# Nanobody mutations at the surface of a Coemansia cysteine protease

Target, a Coemansia cysteine protease (possibly a single domain): MFSRFKLKIGLDCPFTVASIAREGAGMRLRELHGQWTPNTDCAGGPVDQCYSRNPRFLVRTDQETTVFARLQTPHTDNLPLINVSVFAFDDAVLGEMCASSGSYTNSPQGVATRSTAIGKSGPAEYLVVASTWDHDVDASFVLYFYSEHSVDITPLF

Starting nanobody (VHH): QVQLVESGGGLVQAGGSLRLSCAASGFSLSRYNSHWYRQAPGKEREWVAAIIFYSGSTHYADSVKGRFTISRDNAKNTVYLQMNSLKPEDTAVYYCNVSRITRSRDDENYWGQGTQVTVSS

The site comprised the target's Pro46–Arg56 segment, a largely hydrophobic stretch from Phe87 to Met97, and residues near Glu125 and Phe157. The nanobody engaged it through all three binding loops (CDRs) and part of its framework. Numbering is sequential along each chain, and residues below belong to the nanobody unless assigned to the target. All structures and binding effects were computed, not measured.

## CDR2 and CDR3 contacts

The first mutant combined Tyr54 to Thr with Ser99 to Gly. Tyr54 had rested against target Phe87 and Met97, while Ser99 hydrogen-bonded to the target's Gln49 backbone. It was predicted to bind far worse than the starting design. No reliable pose emerged, leaving the cause uncertain.

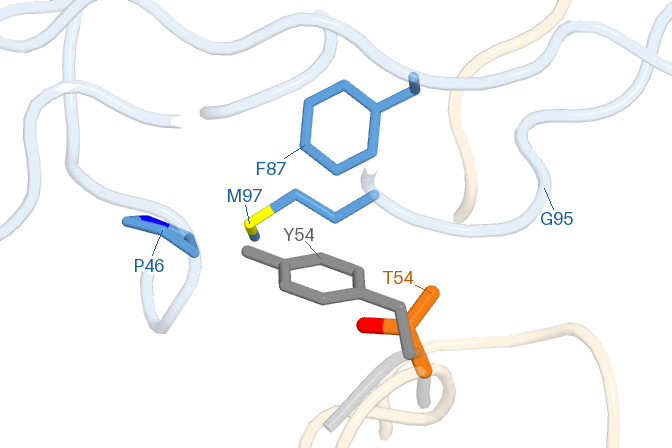
Tyr54 to Thr near target Phe87 and Met97, with the old side chain gray, the new one orange and target residues blue. Here and below, any dashes link polar atoms that lie close in one sampled model; the description keeps to bonds found in a majority of the models.

Ser55 to Asp was paired with Asp107 to Gly. Ser55 had no stable contact, and Asp107 lay against target Ser52. The mutant outperformed the start in silico and became the current lead. Asp55 stayed unengaged and Gly107 only grazed target Ser52, but the Ser104 backbone gained a hydrogen bond to target Arg56. Glycine may have let CDR3 settle more favorably.

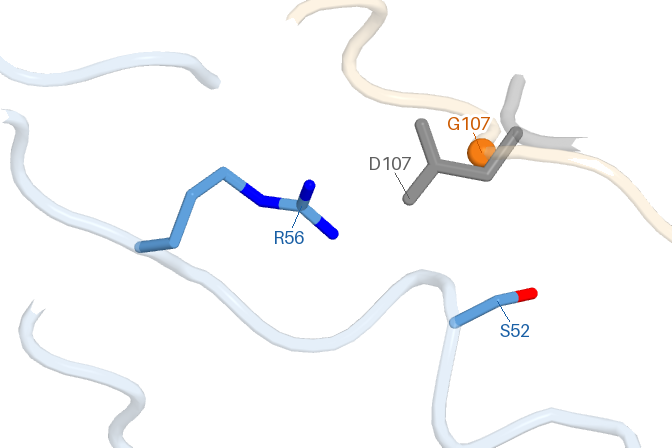
Asp107 to Gly beside target Ser52 and Arg56.

Tyr54 to Ser replaced the ring against target Phe87 and Met97, while Ile101 to Val shortened a side chain touching target Tyr51, Ser52, Leu94 and Val129. The pair was expected to reduce affinity relative to the current lead. Ser54 made only glancing contacts, Val101 missed target Val129, and Arg103 lost its salt bridge to target Glu125. The smaller residues probably covered the hydrophobic surface less well.

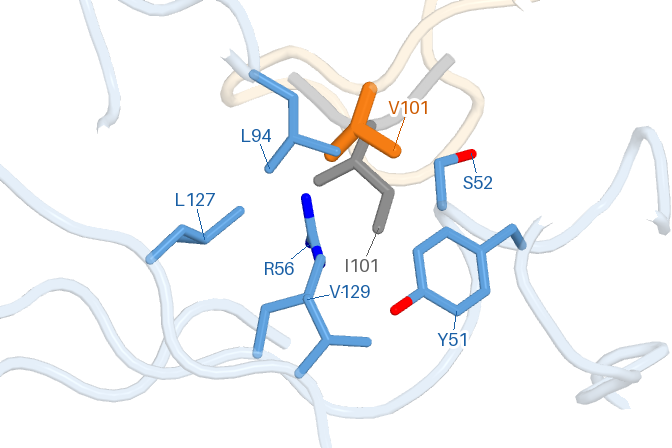
Ile101 to Val among target Tyr51, Ser52, Leu94 and Val129.

Ile52 to Leu altered a contact with target Pro46 and Val47, and Tyr54 to Lys altered the one with target Phe87 and Met97. Predicted binding was much weaker. The complex could not be modelled confidently, though lysine's charge plausibly suited that nonpolar patch poorly.

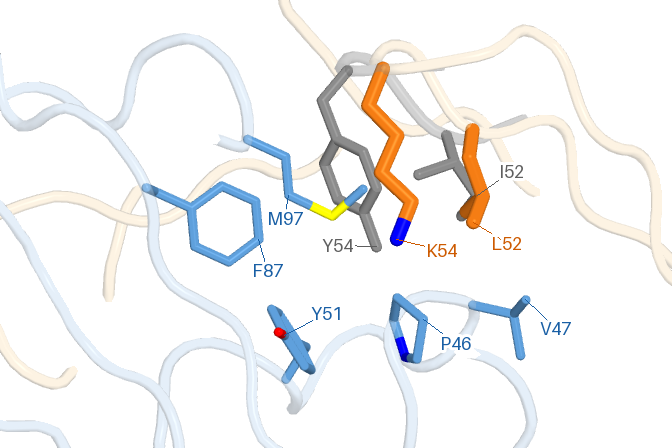
Tyr54 to Lys and Ile52 to Leu near target Pro46, Val47, Phe87 and Met97.

Arg100 to Tyr and Arg105 to Ile replaced residues touching target Val93 and Phe157, respectively. This mutant greatly underperformed in silico. Without a dependable pose, no particular contact could explain the result.

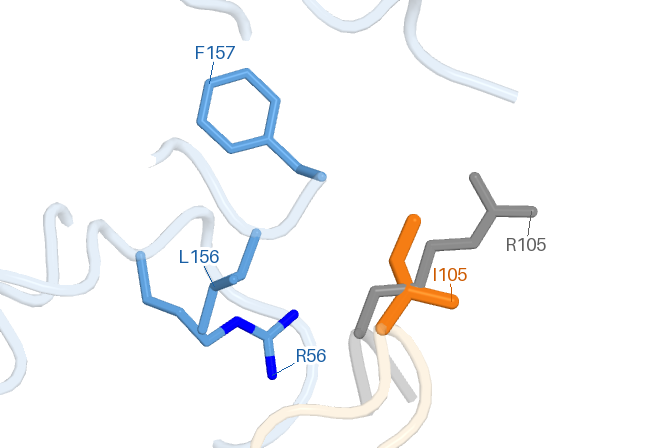
Arg105 to Ile near target Arg56, Leu156 and Phe157.

Ile52 to Pro, against target Pro46 and Val47, accompanied Arg105 to Phe, against target Phe157. Together they were predicted to impair binding severely. Phe105 reached target Asp41, Arg53 and Phe157, but Pro52 merely brushed target Pro46. Lost CDR2 packing or proline's backbone constraint may have outweighed the added contacts.

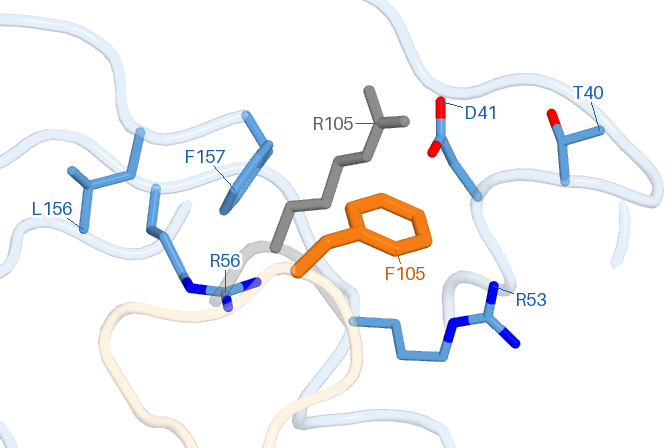
Arg105 to Phe among target Asp41, Arg53, Arg56 and Phe157.

## Around the target's short helix and neighboring strands

Ser99 to Asn and Gly107 to Asn enlarged two residues that lightly touched target Ser52, with Ser99 also grazing target Gln49. Expected affinity fell sharply. Asn99 contacted target Gln49 and Asn107 hydrogen-bonded to target Ser52, but Tyr37 and Ser104 lost their hydrogen bonds to the target. The extra bulk may have displaced neighboring contacts.

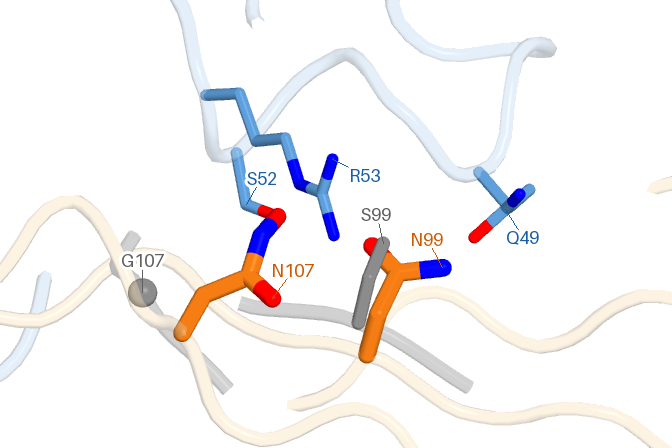
Ser99 to Asn and Gly107 to Asn beside target Gln49, Ser52 and Arg53.

Arg100 to Thr came with Thr102 to Gln. Arg100 had leaned on target Val93, and the Thr102 backbone hydrogen-bonded to target Arg56. The mutant was predicted to bind much worse. Gln102 kept that bond and added one to the target's Ala92 backbone, but Thr100 left target Val93 and Ser104 lost its hydrogen bond. The new bond apparently could not compensate.

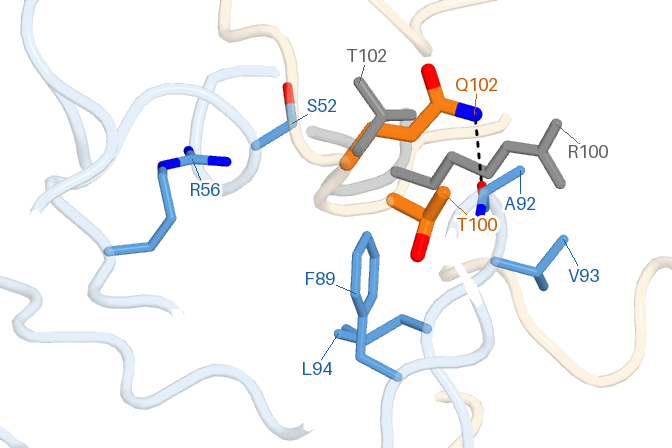
Thr102 to Gln and Arg100 to Thr near target Arg56, Ala92 and Val93.

Tyr54 to Trp enlarged the ring on target Phe87 and Met97, while Asp106 to Pro replaced a residue skimming target Ser52 and Arg53. The pair was predicted to strengthen binding and was carried forward. Trp54 retained tyrosine's contacts and added target Pro46, Tyr51 and Leu94. Pro106 lay against target Arg53 and made a backbone hydrogen bond to target Ser52, while Arg105 gained contact with target Pro55 and Arg56. Broader hydrophobic burial, a stiffer CDR3 or both could have contributed.

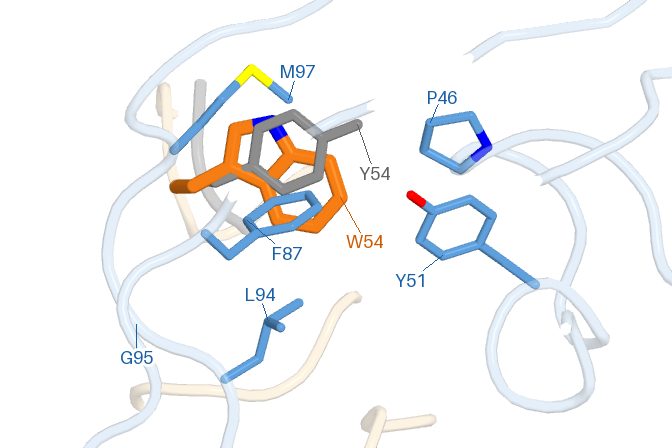
Tyr54 to Trp among target Pro46, Tyr51, Phe87, Leu94 and Met97.

On this lead, Thr102 to Glu was combined with Asn109 to Ser. The Thr102 backbone had hydrogen-bonded to target Arg56, and Asn109 to both the side chain and backbone of target Gln49. The mutant underperformed in silico. Glu102 kept the backbone bond without forming a salt bridge, and Ser109 held only the side-chain bond. Serine's shorter reach or an unpaired glutamate may have been responsible.

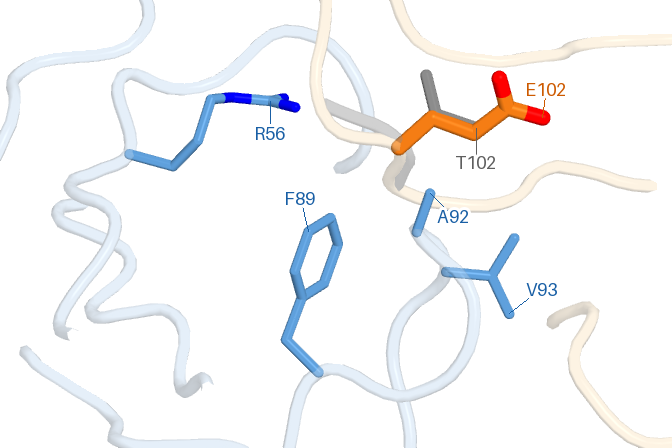
Thr102 to Glu near target Arg56, Phe89, Ala92 and Val93.

## The target's Val47–Gln49 loop

His59 to Arg and Ser99 to Lys replaced residues that touched target Val47 and hydrogen-bonded to the target's Gln49 backbone, respectively. They were expected to reduce affinity greatly. No trustworthy pose was obtained, so crowding by the long, charged side chains remained conjecture.

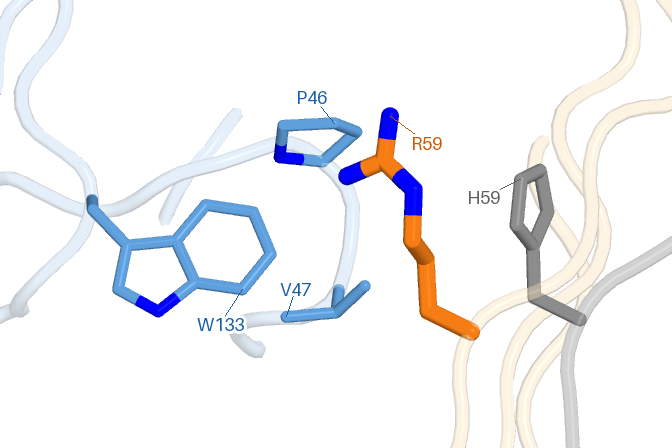
His59 to Arg near target Pro46, Val47 and Trp133.

His35 to Asn was tested with Arg100 to Ile. His35 had lain along target Val47 to Gln49, hydrogen-bonding to that loop's backbone, while Arg100 touched target Val93. Predicted binding was far worse. Asn35 bonded to the target's Asp48 backbone but lacked histidine's packing, and Ile100 only grazed target Ser52. Ile101 also lost its backbone hydrogen bond with target Leu94, suggesting that both sides of the site had loosened.

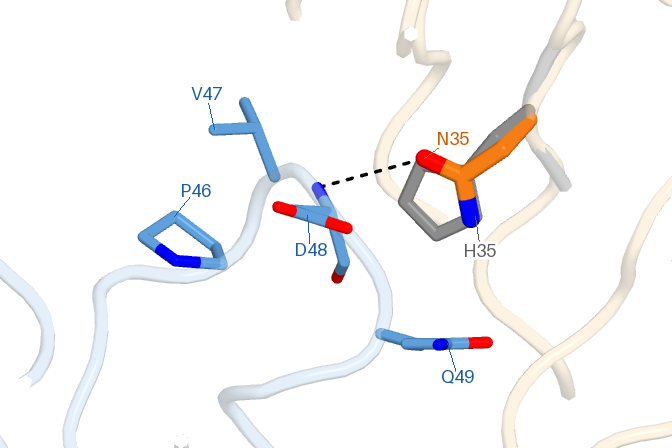
His35 to Asn beside target Pro46, Val47, Asp48 and Gln49.

## The CDR3 tip

Thr102 to Leu, at the backbone bond to target Arg56, was paired with Arg105 to Gly. In the current lead, Arg105 formed a salt bridge with target Asp41, hydrogen-bonded to the target's Arg53 backbone and touched target Asn54 to Arg56 and Phe157. The mutant underperformed heavily in silico. Both new residues made only backbone bonds to target Arg56, and Ile101 and Ser104 lost their backbone bonds. Arginine may have helped position the whole loop.

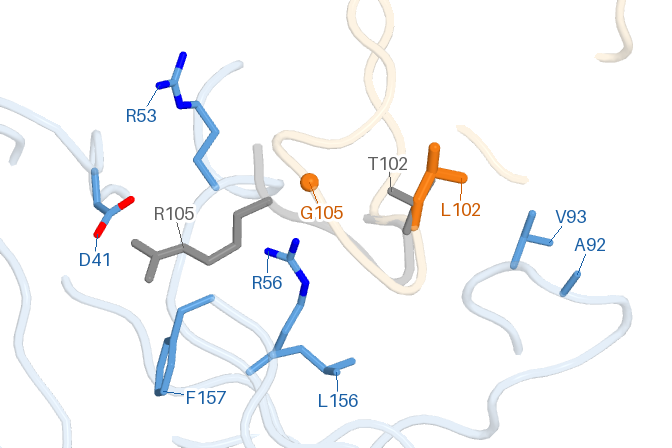
Arg105 to Gly and Thr102 to Leu near target Asp41, Arg56, Val93 and Phe157.

Arg105 to Leu changed that same network, alongside Arg31 to Val at a residue that touched target Val93 and formed a salt bridge with target Asp90. The pair was predicted to weaken binding substantially. Val31 still met target Val93, and Leu105 met target Arg53, Arg56 and Phe157, but both salt bridges disappeared, as did the Ile101 and Ser104 backbone bonds. Nonpolar contact alone seemed an inadequate substitute.

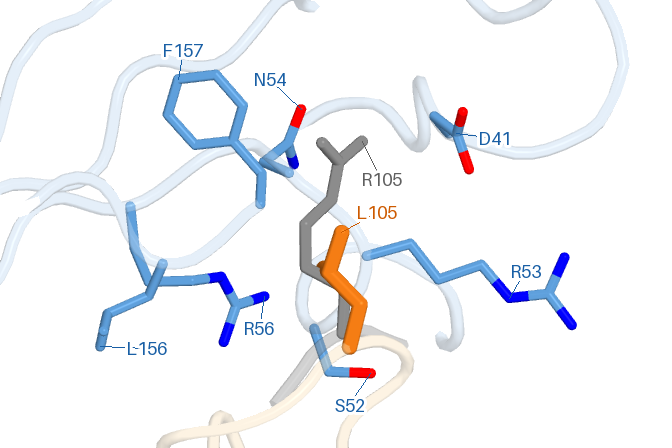
Arg105 to Leu among target Asp41, Arg53, Arg56 and Phe157.

## CDR1 and adjoining loop positions

Asn33 to Gly and Gly107 to Ile changed residues in light contact, the former with target Pro46 and the latter with target Ser52 and Arg56. Expected affinity was greatly reduced. No pose was convincing, although isoleucine might have disfavored a loop shape accessible to glycine.

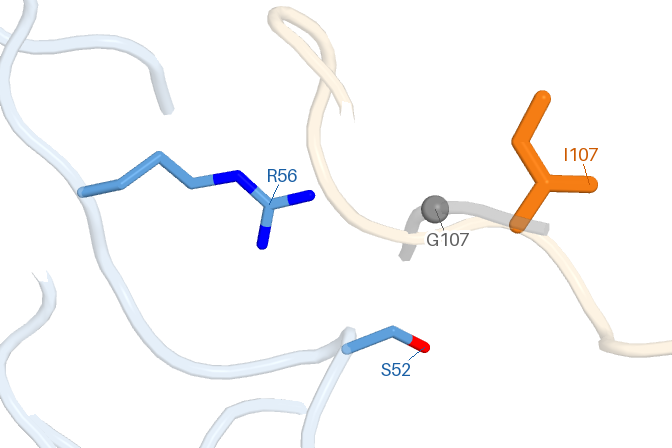
Gly107 to Ile, laid onto the earlier design's pose, near target Ser52 and Arg56.

Phe53 to His replaced a ring on target Leu94 and Gly95, and Ser99 to Asn replaced a hydrogen-bond partner of the target's Gln49 backbone. The mutant was predicted to bind worse. His53 scarcely reached its former partners, Asn99 touched target Gln49 without bonding, and His35, Ile52 and Ile101 each lost contact. A more polar ring and a longer residue at 99 may have shifted the fit.

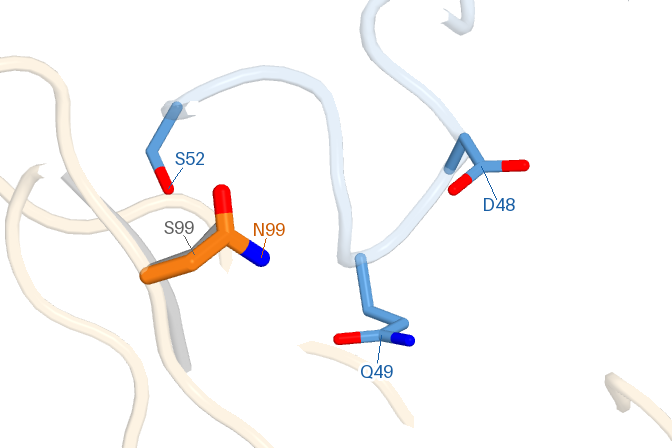
Ser99 to Asn beside target Asp48, Gln49 and Ser52.

Arg31 to Asn and Arg103 to Pro replaced the salt-bridge partners of target Asp90 and Glu125, respectively. Arg103 had also touched target Phe89 and Leu156, close to the target's like-charged Arg60. The mutations were predicted to impair binding. Asn31 hydrogen-bonded to the target's Leu94 backbone, Pro103 retained only target Phe89, and Ile101 lost its backbone bond. Losing the salt bridges probably outweighed any relief of repulsion.

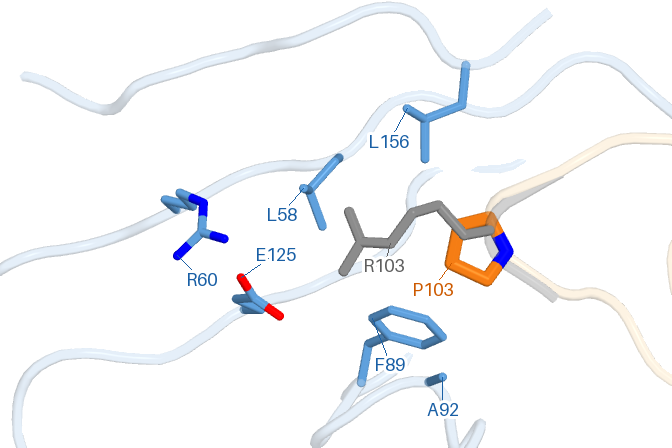
Arg103 to Pro near target Arg60, Phe89, Glu125 and Leu156.

Asn33 to Leu, at the light contact with target Pro46, accompanied Ser99 to Thr, at the hydrogen bond to the target's Gln49 backbone. This mutant outperformed the current lead in silico and replaced it. Leu33 settled against target Pro46 and Tyr51, while His35 and Gly107 gained hydrogen bonds to target Pro46 and Ser52, respectively. Thr99 only brushed target Gln49 and Ser52, and Arg105 lost its salt bridge. Added hydrophobic packing plausibly offset these losses, though neither mutation was tested alone.

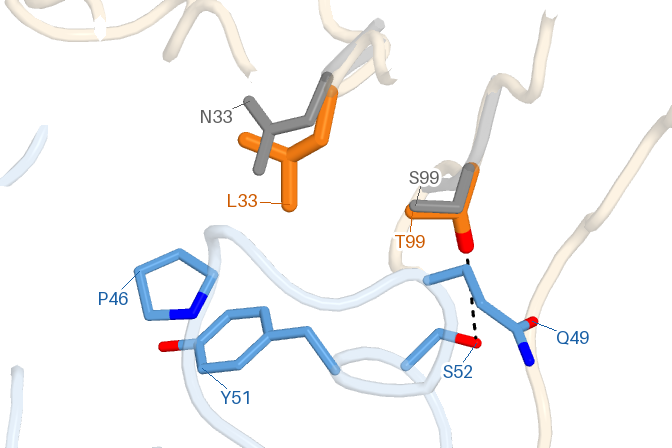
Ser99 to Thr and Asn33 to Leu near target Pro46, Gln49, Tyr51 and Ser52.

## The whole interface

The best design carried Asn33 to Leu, Tyr54 to Trp, Ser55 to Asp, Ser99 to Thr, Asp106 to Pro and Asp107 to Gly. It was predicted to bind far better than the start, with a confidently modelled interface.

Final nanobody: QVQLVESGGGLVQAGGSLRLSCAASGFSLSRYLSHWYRQAPGKEREWVAAIIFWDGSTHYADSVKGRFTISRDNAKNTVYLQMNSLKPEDTAVYYCNVTRITRSRPGENYWGQGTQVTVSS

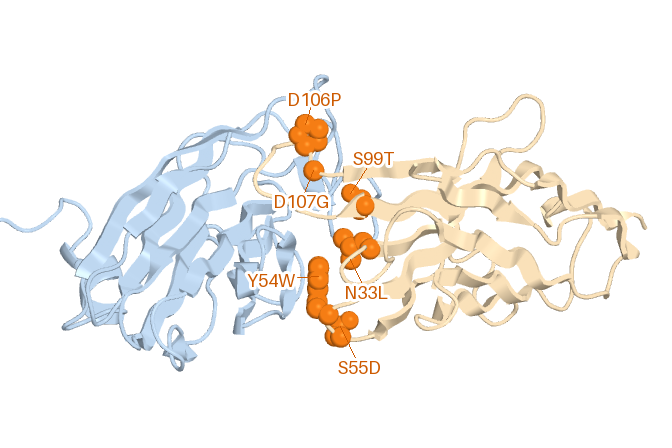
The final complex, with the target pale blue, the nanobody pale orange and side chains differing from the start as orange spheres.

Because mutations came in pairs, individual preferences remained inferences. The predictions favored hydrophobic coverage of target Pro46, Val47, Tyr51, Phe87, Leu94 and Met97, supplied by a large aromatic at 54 together with Leu33, Ile52, Phe53 and Ile101. They also favored keeping His35, Tyr37 and Asn109 along the target's Val47–Gln49 loop, and preserving CDR3 backbone bonds to target Arg56 and Leu94. Arginine was preferred at 31 and 103, opposite acidic target residues, and at 100 and 105, where it supplied packing. A small hydroxyl-bearing residue suited 99, with proline at 106 and glycine at 107.

The predictions disfavored small or charged residues at 54, glycine or longer side chains at 99, bulk at 107, and nonpolar replacements for the interface arginines. Mutants that gained a hydrogen bond while giving up established packing or backbone bonds generally underperformed in silico.